# Mutating an antibody Fv against ribonuclease P protein component 4

The target is ribonuclease P protein component 4 from Candidatus Thorarchaeota: MSKRSHPRVKAKRLAEVRVEILWEQAKKAIKSGRPEIARQQMFSARKIAQRTRTKLPQHINRRVCRSCGSILVPGDNCRVRVRHNRSKHLAVTCLNCGRVKRYDINK

The starting binder is an antibody Fv: VH: QVQLVQSGAEVKKPGASVKVSCKAFGYNFTDYALHWVRQAPGQGLEWVGWIDLEDGDTNYAQKFQGRVTMTRDTSISTAYMELSRLRSDDTAVYYCARFGVSRTSGTIWGQGTMVTVSS VL: DIQMTQSPSSVSASVGDRVTIACRASESISKYLNWYQQRPGKAPQLLIYAASSLASGVPSRFSGSGSGTDFTLTINSLQPEDFATYYCQQRYSETWTFGGGTKLEIK

The two are predicted to dock like this:
């Protein structure tokens, strides 16, 4: 018997394409000074991912504040610092809401 | 220091063209689009258009379609706005501007370039 | 292009006064409205974005409200540095539009 594509596999592939399209549109809106449009586009992308039970890609997820939804632009609405406390890590502070997200770099 | 520095004042006759330059300092030039806004003496602000400095894509106000061309040279972090077939009502200060994404300090204006069109 | 109508065109007021400036869009722009302040001989400066959010460094005596087509800028307790021209601007469309401006003059 030949293998058939499961409907959920097709829906997830379509969702991934739609999310990347919305991300490219959001980046253009950010560049043009329309951050509110970019937030709307990323809200749509999150709804698509949620509906299809997929996760946003890491390159998108790291660019959106989990607390307030702002699209993060280093040097504009967020501050990026390398810290050397106990381990080397990247601290990203959203300047809209003050939330700090930490990412391990290496050990 | 983040800033936009524009070329000097220009005096032109009707029918000529003008090309205003805008050089960016202190940030990654292609991270933001560049907008052009003009202001006739004693008048309000008028949006001319914008250019995506990475790929060169442009969007112009309907009033300027066919007369304005926006370009850039990324190797020297400089954008240009050329306005052709000048009329006396094109006399204005022309600003380049970068618009930020929120409450912080992302919005920067150039110092303005006076373009005078007279016979 | 979306038309932006600002009123009044000018206002005379005294230090300490409360001033309200209106802006109307020809079609709904949601909350995608900015307010700018322009002092004589200077480039405009962002005052309020997204209809009601204060830009960095802007005093709390400035406030904005509205959504859709009708928007208001309010300045409480005017200070000498507030005598300037104020512009609304929509960034909902890919083609931006400014209002005609409101000149705020000392009485």

The site includes target Lys28, Ile30, Lys31, Ser32, Pro35, Glu36 and Ile37 in helices, and Gly33, Arg34, Val73, Pro74, Asp76, Asn77, Leu95 and Asn96 in loops. All structures and outcomes here are computed predictions, untested by experiment.

Binder residues are marked HC (heavy chain) or LC (light chain) and numbered sequentially along each chain. Each mutant is made from, and compared with, the parent sequence, meaning the best design so far.

## HC Y32W and LC Y32R

What do HC Y32W and LC Y32R do to the strength of the complex? They are predicted to weaken it, so the parent sequence stays. The first binding loop of each chain loses a tyrosine, for a larger ring in CDR-H1 and a positive charge in CDR-L1. Neither the starting binder nor the mutant can be placed reliably on the target, so contacts offer no explanation.

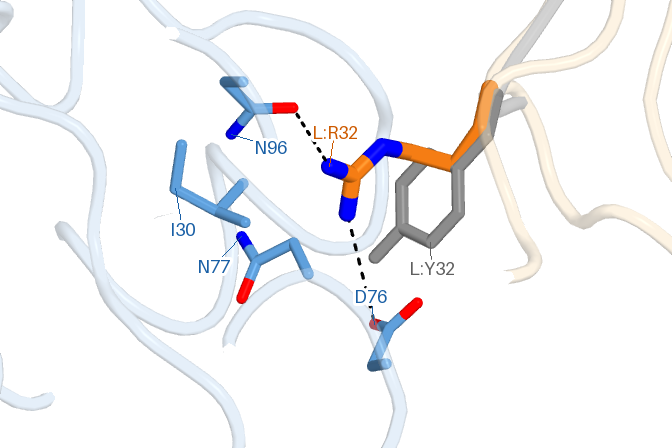
LC Y32R, with the old binder laid onto the new pose, shows the old side chain in gray, the new in orange, and target Ile30, Asp76, Asn77 and Asn96 in blue. These views use one predicted model apiece and draw its polar contacts as dashes; a bond that most other predictions lack is treated as absent in the text.

## HC Y32N/E54D

Should HC Y32N/E54D be considered a downgrade from the parent sequence? Yes, it is a predicted downgrade and is dropped. A small amide replaces the CDR-H1 ring, and a CDR-H2 acid shortens by one carbon. The binding geometry remains uncertain, and so does the cause.

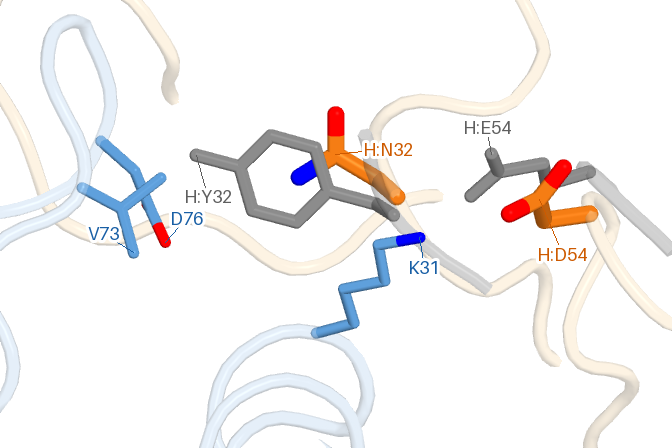
HC Y32N/E54D is shown with target Lys31, Val73 and Asp76.

## HC Y32F/S102E and LC S93R

Do HC Y32F/S102E and LC S93R do anything to binding at all? Yes, they weaken it in the model and are left behind. The CDR-H1 ring loses its hydroxyl, while serines in CDR-H3 and CDR-L3 give way to longer, charged residues. Without a dependable structure, no contact can be blamed.

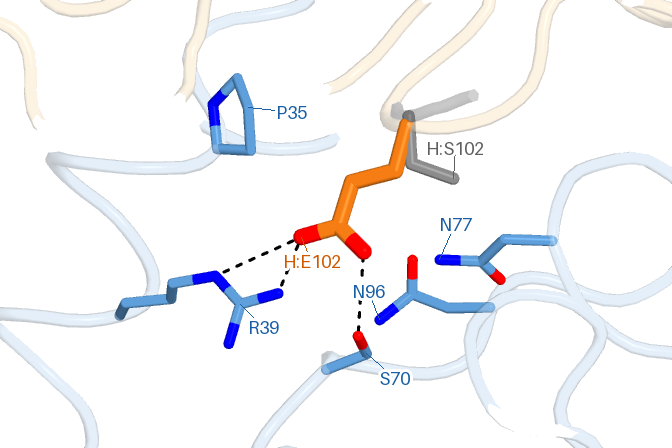
HC S102E is shown with target Pro35, Arg39, Ser70, Asn77 and Asn96.

## HC T104F and LC Y32N

Do HC T104F and LC Y32N weaken or strengthen the binder's grip? They strengthen the predicted grip, and this mutant becomes the parent sequence.

The binder now settles into a credible position. In CDR-H3, HC Phe104 rests against target Leu95, and in CDR-L1, LC Asn32 lies against target Ile37. Phenylalanine offers a leucine more nonpolar surface than threonine does, which may help. However, the earlier contacts are unknown, and either mutation could be responsible.

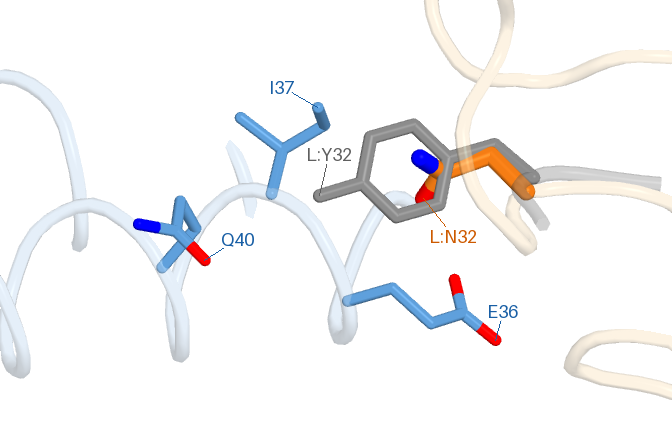
LC Y32N is shown with target Glu36, Ile37 and Gln40.

## HC T30Y/D52K and LC Y49K

How do HC T30Y/D52K and LC Y49K affect the strength of the complex? They are predicted to weaken it greatly and are discarded.

In the parent sequence, HC Asp52 of CDR-H2 forms salt bridges with target Lys28 and Lys31. HC Thr30 only grazes target Lys31, as the framework residue LC Tyr49 does target Glu36. The mutant has no trustworthy placement, but putting a lysine beside the target's lysines plausibly turns attraction into repulsion. The other mutations may also contribute.

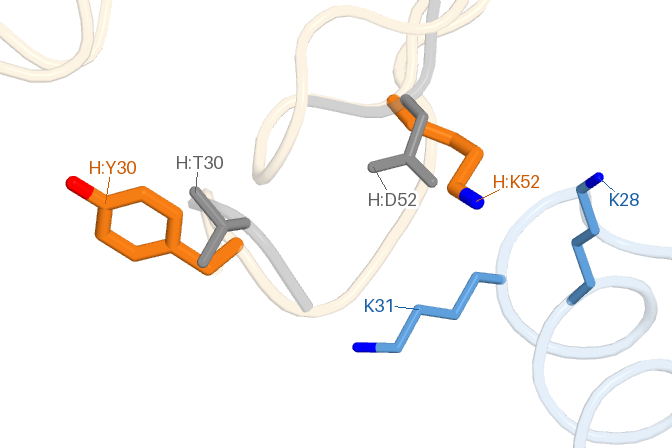
HC T30Y/D52K is shown with target Lys28 and Lys31.

## HC V101I and LC W96F

Is the mutant with HC V101I and LC W96F a downgrade? No, it is a predicted upgrade, and both mutations carry forward.

In CDR-H3, HC Val101 nestles against target Ile30, Pro35, Val73, Asp76 and Asn77. Isoleucine keeps all but Asn77, though the backbone hydrogen bond to target Asp76 goes. In CDR-L3, the smaller LC Phe96 stays against target Arg34 and leaves Gly33. HC Ser105 also stops leaning on target Asp76. Isoleucine may fill its largely nonpolar patch better, but the contacts alone do not explain the gain.

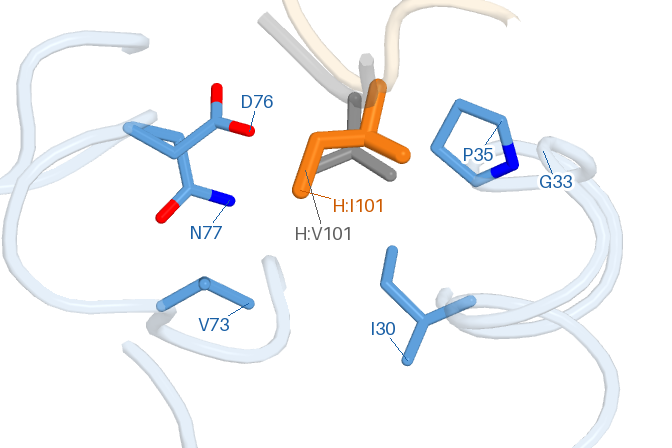
HC V101I is shown with target Ile30, Gly33, Pro35, Val73, Asp76 and Asn77.

## HC D55G and LC E94Y

Do HC D55G and LC E94Y make any difference to binding? Yes, predicted binding is much weaker, and the parent sequence stands.

Glycine removes the salt bridge from HC Asp55 to target Lys28. HC Asp52 also loses its bridge and packing with that lysine, and HC Trp50 loses touch with it. LC Tyr94 lies against target Arg34, which the glutamate only skimmed. The unravelling around target Lys28 is a likely cost, although the tyrosine's own effect cannot be separated out.

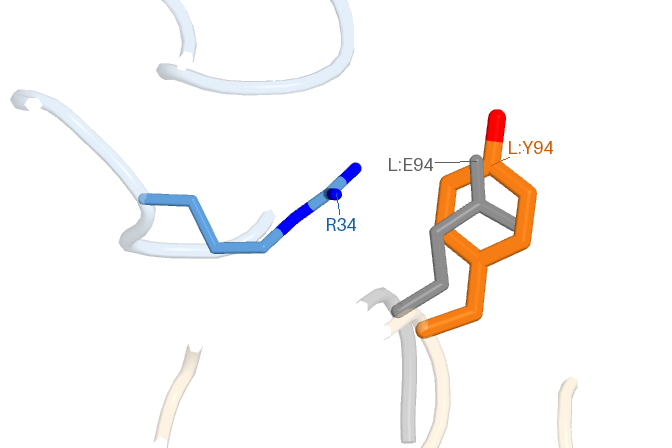
LC E94Y is shown with target Arg34.

## HC S102Y and LC F96Y

Do HC S102Y and LC F96Y loosen or tighten the hold on the target? They loosen the modelled hold severely, and neither is kept.

Beforehand, HC Ser102 brushes target Asp76 and Asn77, and LC Phe96 sits against target Arg34. Afterward, the binder cannot be positioned with confidence. A ring may crowd the serine's space, or the added LC hydroxyl may lack a partner, but both ideas are conjecture.

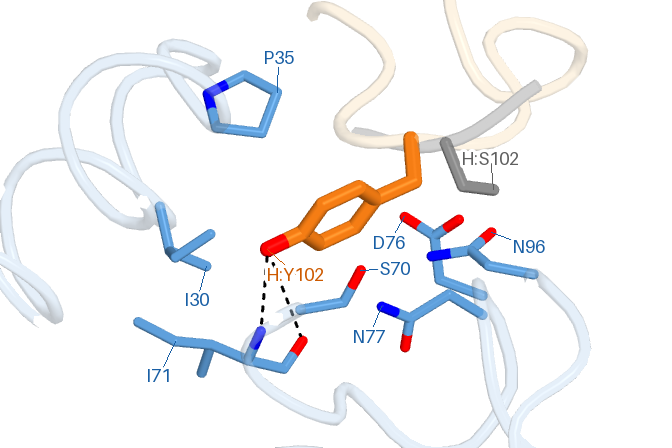
HC S102Y is shown with target residues including Ile30, Pro35, Asp76 and Asn77.

## HC D31Q/R103F

What does HC D31Q/R103F do to the strength of the complex? Nothing notable is predicted, so the parent sequence is retained.

HC Asp31 in CDR-H1 scarcely reaches target Lys31, whereas the glutamine meets target Val73. HC Arg103 hydrogen-bonds to the backbone of target Asn96, whereas the phenylalanine finds no lasting partner. Packing also lapses between HC Asp52 and target Lys28, and between LC Arg91 and target Arg34 and Pro35. The gain and losses may cancel, or each may matter little.

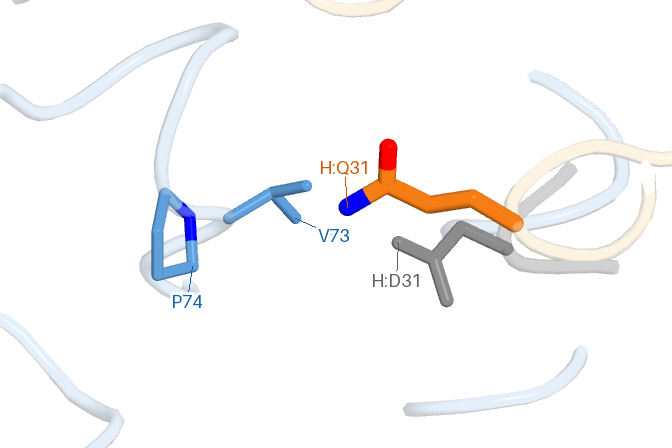
HC D31Q is shown with target Val73 and Pro74.

## HC G100R/G106N and LC S30G

Should we count HC G100R/G106N with LC S30G as a step down? No, it is a predicted step up and becomes the parent sequence.

Like the glycine before it, HC Arg100 in CDR-H3 lightly touches target Gly33 and Pro35. It also just reaches target Glu36, whose charge complements its own, though no salt bridge appears. HC position 106 and LC position 30 make no steady target contact before or after.

Elsewhere, HC Asp31 gains packing with target Val73, HC Ala33 with target Lys31, and HC Phe104 with target Asn77, while HC Ile101 and LC Arg91 lose theirs with target Pro35. Glycine allows unusual backbone freedom, so these exchanges may work indirectly by reshaping the loops.

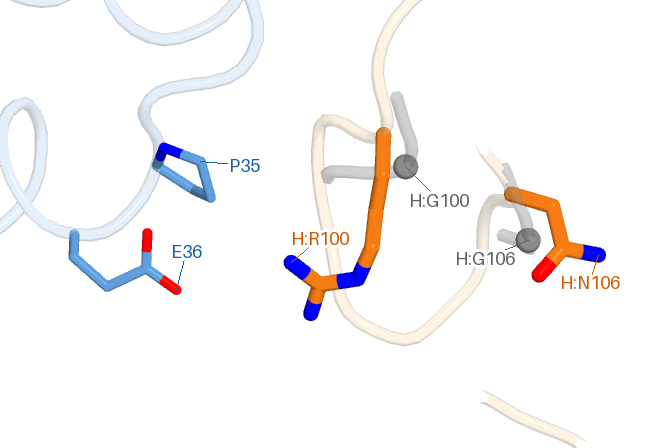
HC G100R/G106N is shown with target Pro35 and Glu36.

## HC Y32D/D57E

Does HC Y32D/D57E change binding at all? Yes, it weakens computed binding and is set aside.

HC Tyr32 hydrogen-bonds to target Asp76, but aspartate loses that bond and merely grazes target Lys31. HC Glu57 preserves its predecessor's salt bridge to target Lys28. LC Arg91 gains contact with target Gly33, yet HC Asp31 and HC Ile101 slip off target Val73, and HC Asp52 loses packing with target Lys28.

Tryptophan, asparagine, phenylalanine and aspartate at HC position 32 all appear in poorer mutants. This suggests that tyrosine's ring and hydroxyl both matter, although it is never replaced alone.

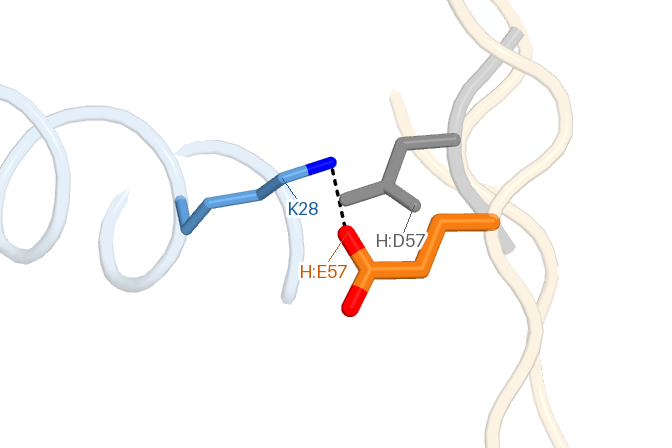
HC D57E is shown with target Lys28.

## HC H35T/W50Q and LC N32F

Is the grip weaker or stronger with HC H35T/W50Q and LC N32F? It is predicted to be far weaker, so none is adopted.

HC His35 hydrogen-bonds to the backbone of target Ser32, which the shorter threonine does not reach. HC Trp50 presses against the same serine, while glutamine hardly meets it. LC Phe32 keeps the asparagine's contact with target Ile37 and adds Glu36, and LC Arg91 gains a hydrogen bond to the target Ser32 backbone. These additions apparently fail to compensate, and the bulkier LC residue could itself be a cost.

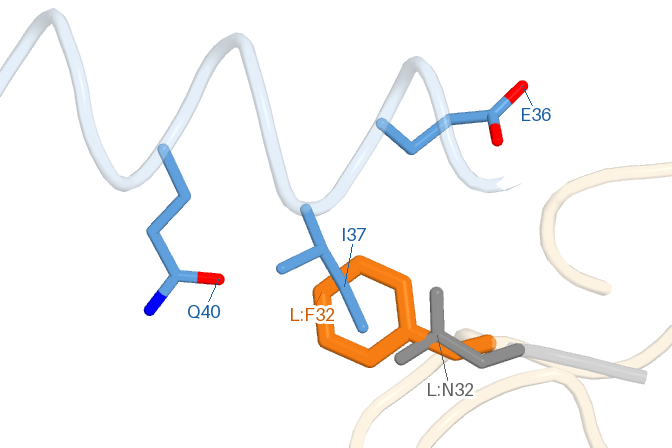
LC N32F is shown with target Glu36, Ile37 and Gln40.

## HC W50R/E54P

What happens to the strength of the complex with HC W50R/E54P? It falls sharply in the prediction, and the parent sequence stays.

These CDR-H2 mutations remove the tryptophan lying against target Ser32 and the glutamate that forms a salt bridge with target Lys31. The mutant's placement is too uncertain to read. Added positive charge near the target's lysines is one plausible cause, and proline may also distort the loop.

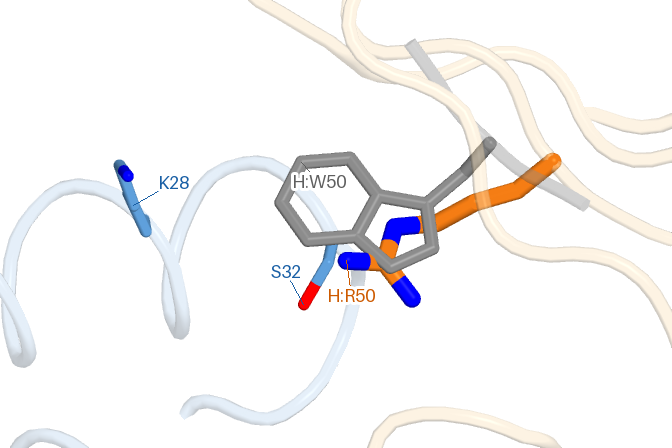
HC W50R is shown with target Lys28 and Ser32.

## HC T30Y/W50S

Is HC T30Y/W50S a downgrade from the parent sequence? No, it is predicted to be essentially a lateral move, and it is not carried forward.

HC Tyr30 skims target Lys31 just as threonine does. HC Ser50 gives up the tryptophan's contact with target Ser32. HC Ala33 also loses packing with target Lys31, and LC Glu94 its salt bridge to target Arg34. The contacts do not show why these losses are tolerated. Still, HC Trp50 appears dispensable here, so the earlier setbacks probably reflect the incoming glutamine and arginine or their companion mutations.

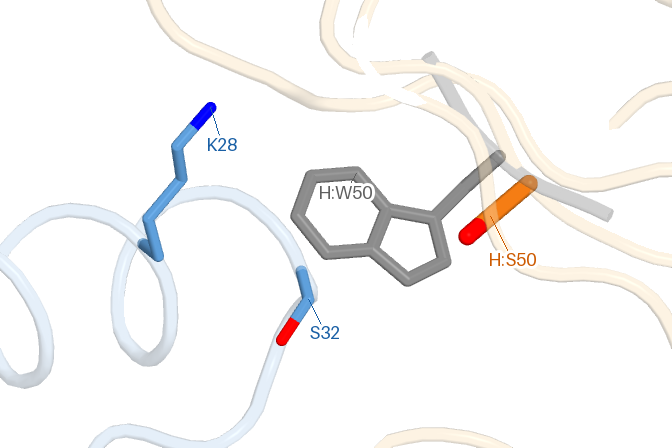
HC W50S is shown with target Lys28 and Ser32.

## HC S102H and LC Y92W

Do HC S102H and LC Y92W have any effect on binding? Yes, they are expected to weaken it, and both are dropped.

HC His102 keeps the hydrogen bond that serine now makes to target Asp76, and adds packing with target Asn77. LC Trp92 preserves the tyrosine's backbone hydrogen bond to target Arg34 and its contact with Ile37. However, HC Phe104 leaves target Asn77, and HC Ser105 loses its hydrogen bond to target Asp76. Histidine may displace these neighbors, which would fit the poorer mutants carrying glutamate or tyrosine at this position.

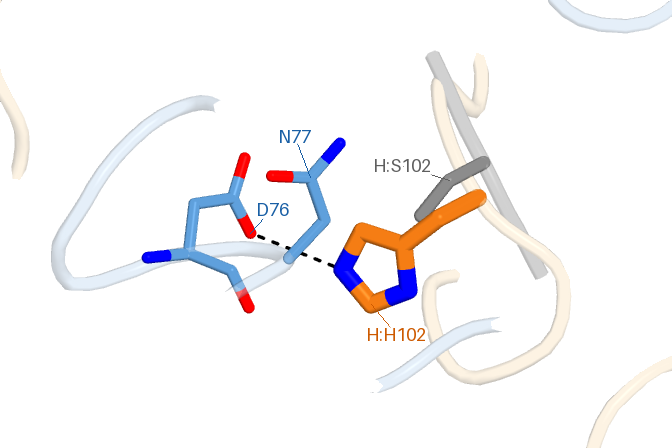
HC S102H is shown with target Asp76 and Asn77.

## The resulting design and what the target favors

The best design carries HC G100R/V101I/T104F/G106N and LC S30G/Y32N/W96F: VH: QVQLVQSGAEVKKPGASVKVSCKAFGYNFTDYALHWVRQAPGQGLEWVGWIDLEDGDTNYAQKFQGRVTMTRDTSISTAYMELSRLRSDDTAVYYCARFRISRFSNTIWGQGTMVTVSS VL: DIQMTQSPSSVSASVGDRVTIACRASESIGKNLNWYQQRPGKAPQLLIYAASSLASGVPSRFSGSGSGTDFTLTINSLQPEDFATYYCQQRYSETFTFGGGTKLEIK

It is predicted to bind far better than the starting binder, with moderate confidence in the modelled interface.

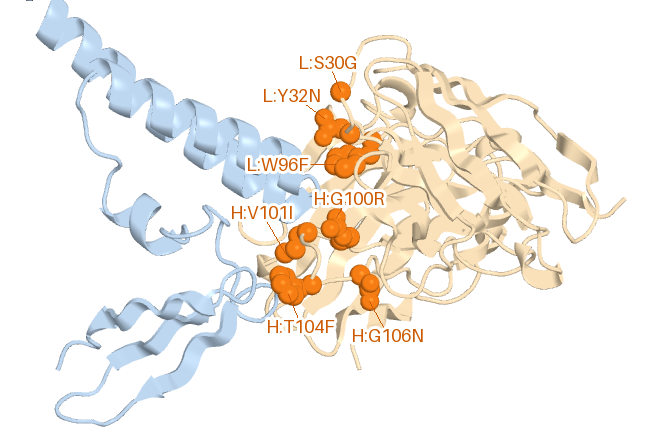
The whole final complex shows the target in pale blue and the binder in pale orange, with side chains that differ from the start as orange spheres.

The predictions favor an acidic CDR-H2, with HC Asp52, Glu54, Asp55 and Asp57 facing target Lys28 and Lys31. In CDR-H3 they favor nonpolar bulk, with HC Ile101 against target Ile30 and Val73, and HC Phe104 against target Leu95. Hydroxyl-bearing HC Tyr32, Ser102 and Ser105 supply hydrogen bonds to target Asp76, while HC Ala33, HC His35 and LC Arg91 bond to the target backbone from Lys31 to Gly33. LC Tyr92, Glu94 and Phe96 surround target Arg34 with rings and a negative charge, and compact LC Asn32 meets target Ile37.

The predictions argue against removing acids or adding positive charge in CDR-H2, replacing HC Tyr32 or His35, and enlarging HC Ser102. HC positions 30, 31, 50 and 103 seem to tolerate at least some change. Because every mutant combines mutations, each of these preferences remains an inference.